Interviewer: The target is adenine phosphoribosyltransferase: MLNYLSLIDTDTLGSRCDVTPLFANFEAFSALVEGIFAHFRETEFDYAAGIDALGFILGTAVAMRAKKGFISIRKGGKLPVETRSVQFVDYTGLQKSLEIRPDMLPRGARILLVDEWIETGTQVNAAIELIENQQCEVVGIAAINIDGNAVTNALIEKYNCYAAWMPAEG

The starting design is a 65-residue minibinder: SKRLKDMTAEELLAFLERQAAARGYRLVPLGGPSPEAAAYLFAVLYIGFLKRERARRRDRGEDVS

Where do they meet?

Designer: The binder's second helix lies across a largely hydrophobic surface running from target Y4 and L22 to W117 and W165. Its strand and the flanking loops form backbone hydrogen bonds with target A164, M166 and A168. All structures and outcomes here are computed rather than measured, with each effect drawn from comparing predicted interfaces.

Interviewer: What does the first round, Y25I/A37M/R52Y, do?

Designer: It is predicted to bind far more weakly, so the start remains the current lead. Originally, binder Y25 on the strand rests against target W165 and P167, while on the second helix A37 meets target E27 and R52 forms salt bridges with target E119 and D147. The variant cannot be placed reliably, and no single mutation can be blamed.

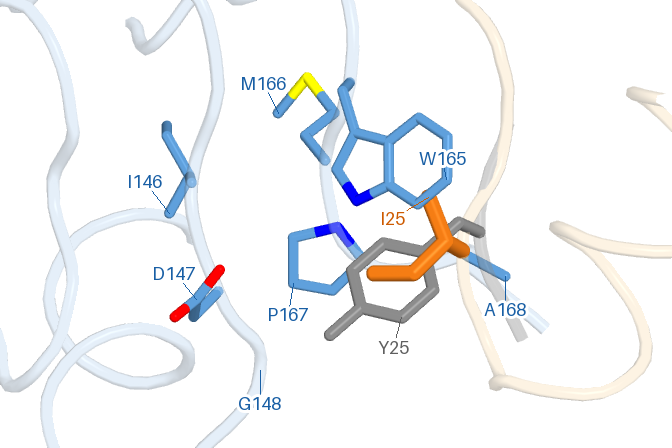
Y25I near target D147, G148, W165 and P167, with the old side chain gray, the new one orange and target residues blue. The close-ups each come from a single predicted structure, whose polar contacts are dashed; the description keeps to bonds found in a majority of the models.

Interviewer: What about F49H, on the second helix?

Designer: Predicted binding tightens, and this becomes the current lead. Phenylalanine simply leans on target W165. Histidine keeps that contact, reaches target W117 and hydrogen-bonds to target N145 and W165. This spot probably suits a ring that can also satisfy polar partners.

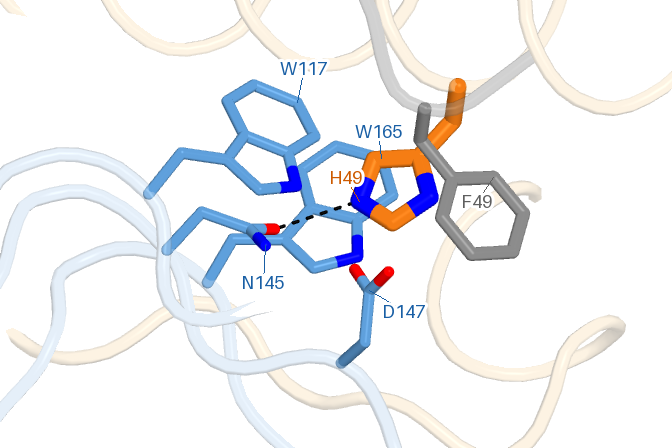
F49H among target W117, N145, D147 and W165.

Interviewer: And Y46F/K51R/R58K, along the same helix?

Designer: Modelled binding is about the same, so they are not kept. Binder residue 46 contacts target W165 with or without its hydroxyl. R51 preserves the lysine's hydrogen bond to target T12 and adds contact with S15, while binder residue 58 is peripheral in either form.

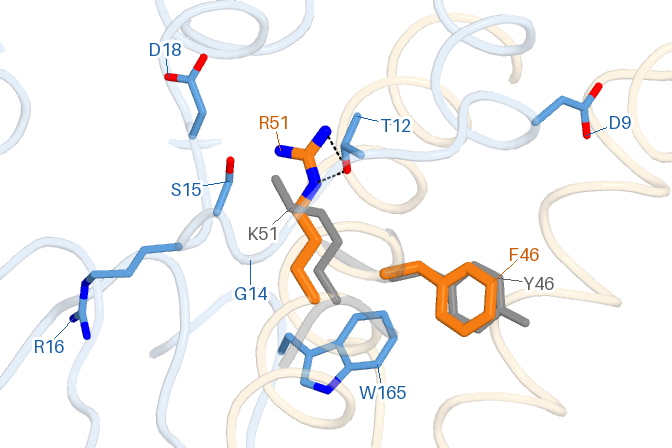
K51R and Y46F with target T12, S15, R16 and W165.

Interviewer: How does L4M fare, in the binder's opening loop?

Designer: It leaves predicted binding essentially unchanged, and the current lead stands. Leucine grazes target L5 and methionine grazes L5 and I8, so neither makes much of a contact.

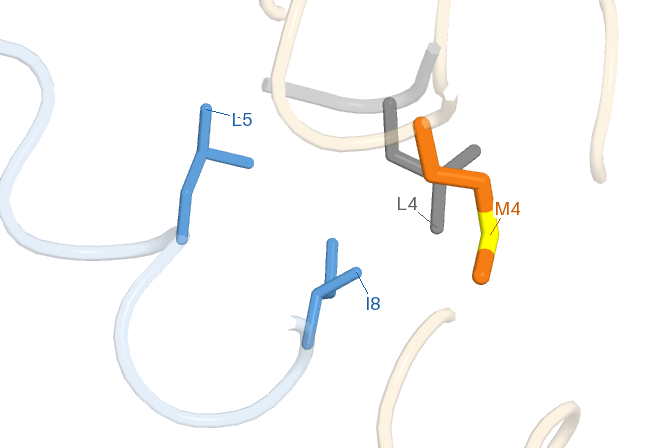
L4M beside target L5 and I8.

Interviewer: What happens with A20T, in the first helix?

Designer: The variant is predicted to bind more weakly, so alanine stays. Both residues sit against target W165, and the contacts alone don't explain the loss. Threonine's branched, polar side chain may fit less comfortably in a helix beside that ring.

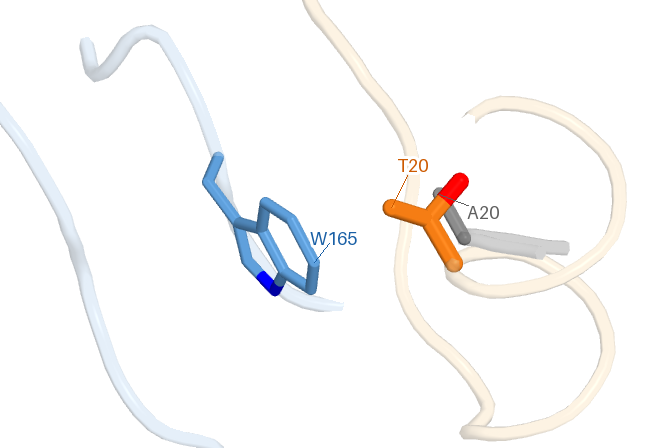
A20T next to target W165.

Interviewer: On the strand, what does Y25L do?

Designer: It weakens predicted binding and is dropped. Leucine still touches target D147, W165, M166 and P167, but cannot make tyrosine's hydrogen bond to the target G148 backbone. Binder P29, G31 and H49 also lose hydrogen bonds, despite some new packing elsewhere. I infer that the tyrosine helps position the wider interface.

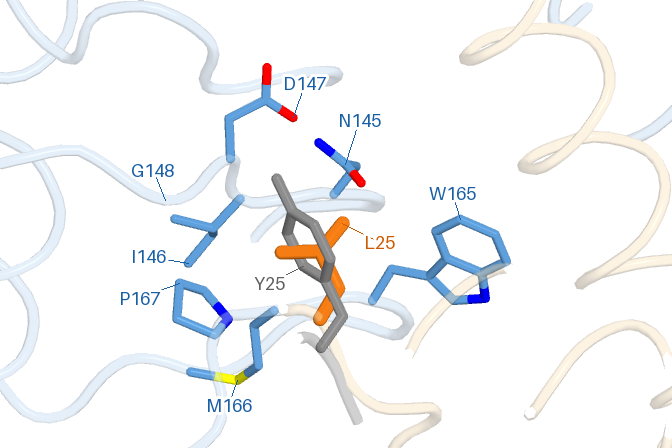
Y25L with target D147, G148, W165, M166 and P167.

Interviewer: The next round is L12I/R26K/Y40Q, spanning both helices and the strand.

Designer: Weaker binding is predicted, and none is carried forward. Binder residue 12 is marginal to the interface, and K26 retains the backbone bond to target M166 while losing touch with E169. Binder Y40 spreads over target Y4, P21, N25 and A28 and bonds to the P21 backbone, whereas glutamine meets target L2 and Y4 and bonds to N25. Losing the ring is a plausible cause, though this round doesn't isolate it.

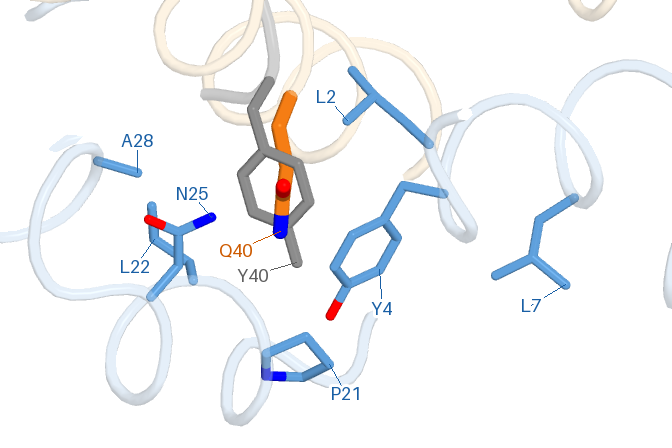
Y40Q among target L2, Y4, P21, N25 and A28.

Interviewer: What about V28G, in the loop after the strand?

Designer: This one is predicted to bind more tightly, and joins F49H in the current lead. Glycine gives up valine's packing against target Y162, A163, A164 and M166 but keeps the backbone bond to A164. Elsewhere, binder Y40 gains contact with target L7, and binder L45 with target A164. The helix may settle differently, but the contacts give no firm reason.

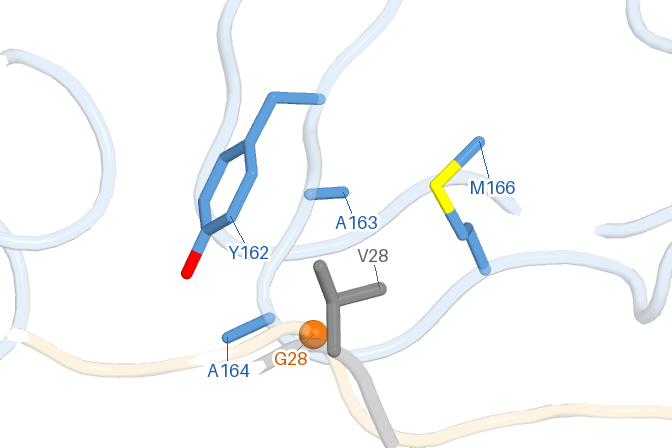
V28G beside target Y162, A163, A164 and M166.

Interviewer: And L4M/L41V/F42Y together?

Designer: Tighter binding is predicted, so all three enter the current lead. M4 stays at the fringe. On the second helix, V41 touches target L22, A28 and L32 just as leucine does, and Y42 keeps phenylalanine's contact with target A164. The new contacts are in the loop, where binder G28 bonds to the target A163 backbone and binder L30 reaches target L32. That suggests a subtle repacking, which I can't assign to any one mutation.

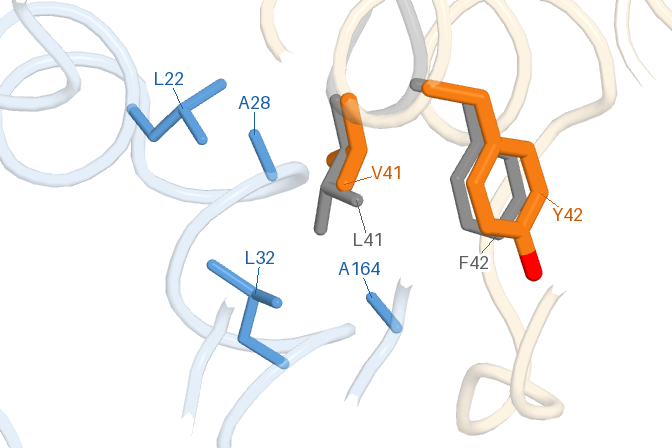
L41V and F42Y with target L22, A28, L32 and A164.

Interviewer: Back in that loop, how does G28Y compare?

Designer: It is predicted to bind about equally well, and glycine stays. Tyrosine lies against target Y162, A164 and M166 and bonds to the P167 backbone, but binder R26, V41 and L45 each give up some packing. Since a large ring is tolerated, small size alone can't explain glycine's advantage over valine. All three keep the backbone bond to target A164.

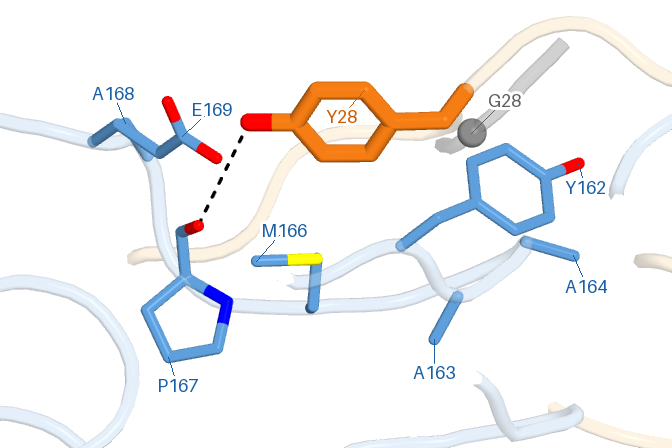
G28Y near target Y162, A164, M166 and P167.

Interviewer: What comes of Y46V, on the second helix?

Designer: Binding is expected to weaken, so tyrosine is retained. Valine still touches target W165, but binder Y40, Y42 and R52 lose their contacts with target L7, A164 and W117 respectively. Phenylalanine is tolerated here in the earlier combination, so the aromatic ring probably matters more than the hydroxyl.

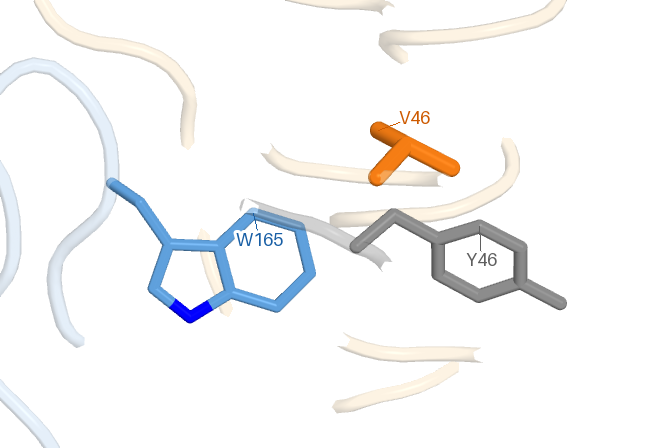
Y46V next to target W165.

Interviewer: And G31P, in the loop leading to that helix?

Designer: There is no real change in predicted binding, and it isn't adopted. Glycine's backbone bond to target A31 goes, as proline contacts target E34 instead. Neighboring binder L30 and P33 pick up new contacts, which may offset the loss.

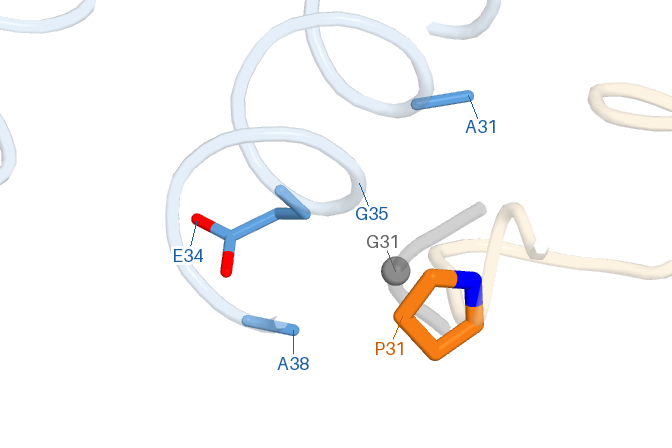
G31P beside target A31, E34 and G35.

Interviewer: What does P33A do, further along?

Designer: Predicted binding holds level, and the current lead is unchanged. Proline rests on target A31 while alanine only brushes it, which suggests that this contact contributes little.

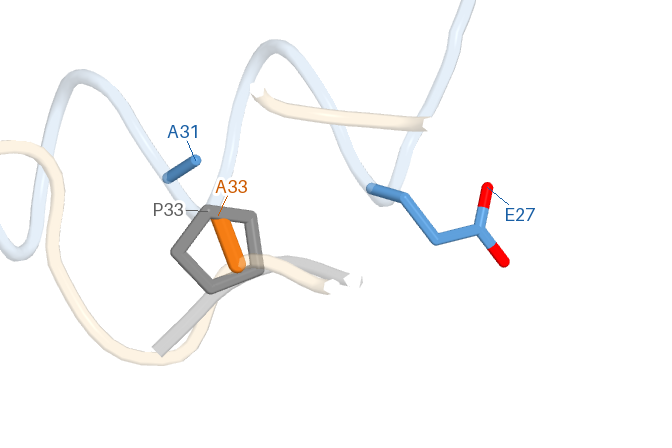
P33A with target E27 and A31.

Interviewer: How about L45E, in the middle of the second helix?

Designer: It is predicted to bind far more weakly and is set aside. Leucine nestles among target W117, I144, A164 and W165. Glutamate keeps only I144 and W165, and the binder shifts on the target. The likely cost is burying a charge in a hydrophobic patch.

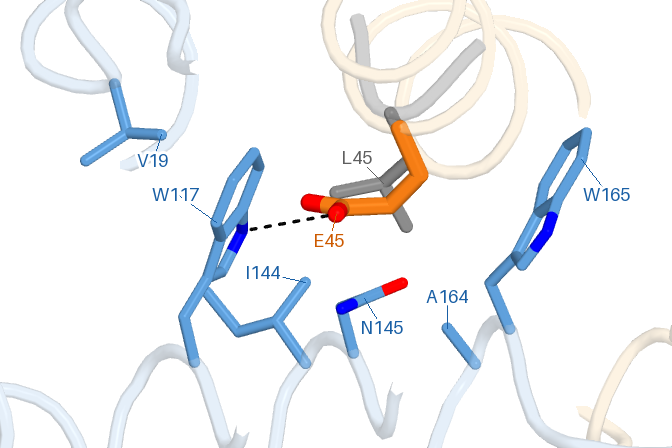
L45E among target W117, I144, A164 and W165.

Interviewer: What about R52I, two turns along?

Designer: The two are predicted to bind similarly, so arginine remains. Isoleucine gives up the salt bridge to target D147, keeps contact with W117 and adds C17. Nonpolar packing apparently can stand in for the charge pair.

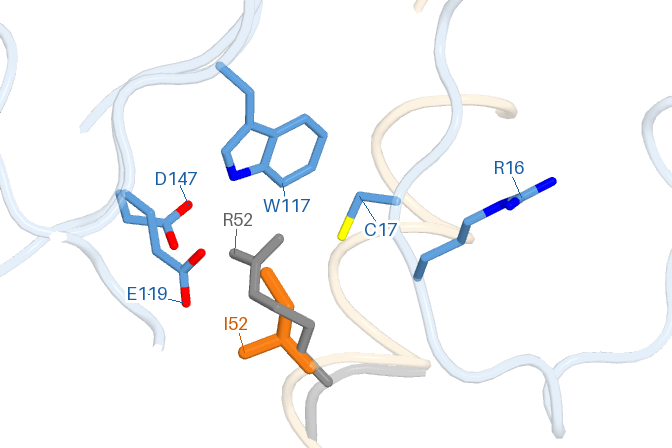
R52I near target C17, W117, E119 and D147.

Interviewer: And V41K, on the same helix?

Designer: Much weaker binding is predicted, and valine stays. Valine sits against target L22, A28 and L32, whereas the lysine variant has no dependable placement. A long, charged side chain presumably fits poorly among those nonpolar residues.

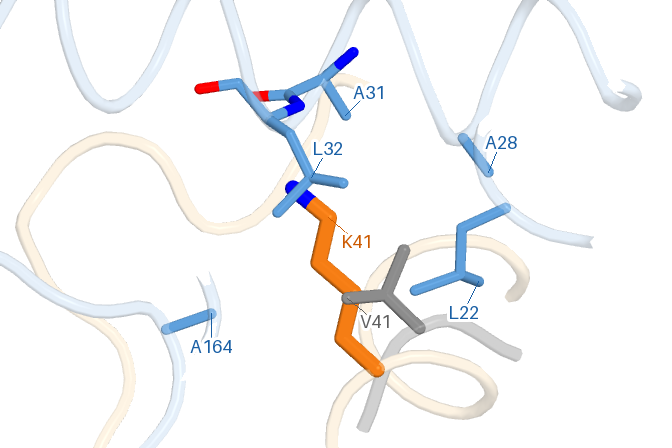
V41K laid onto the earlier design's pose, with target L22, A28 and L32.

Interviewer: Which design ranks highest overall?

Designer: The one carrying L4M/V28G/L41V/F42Y/F49H. Its interface is confidently modelled, and it is predicted to bind far more tightly than the start: SKRMKDMTAEELLAFLERQAAARGYRLGPLGGPSPEAAAYVYAVLYIGHLKRERARRRDRGEDVS

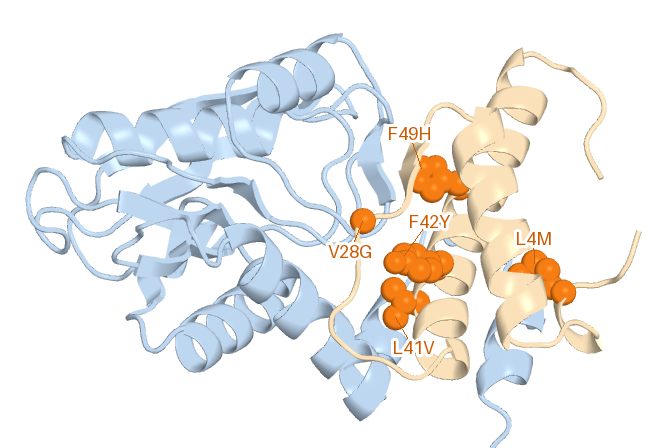
The whole final complex, with the target pale blue, the binder pale orange and side chains that differ from the start as orange spheres.

Interviewer: So what does this target want from a binder?

Designer: The predictions favor a helix with a hydrophobic center: valine or a similar side chain at binder position 41, facing target L22 and L32, and leucine at 45, facing target W117 and W165. Around target W165, they favor alanine at binder position 20, tyrosine at 25, an aromatic ring at 46 and a hydrogen-bonding histidine at 49. Binder Y40 is probably worth keeping too, though that evidence comes from a combined round.

They also favor backbone pairing with target A163 to A168, with glycine or tyrosine serving at binder position 28. Binder positions 4, 31, 33 and 52 tolerate the single mutations tried. Avoid threonine at 20, aliphatic replacements for the rings at 25 and 46, and above all a charge at 41 or 45.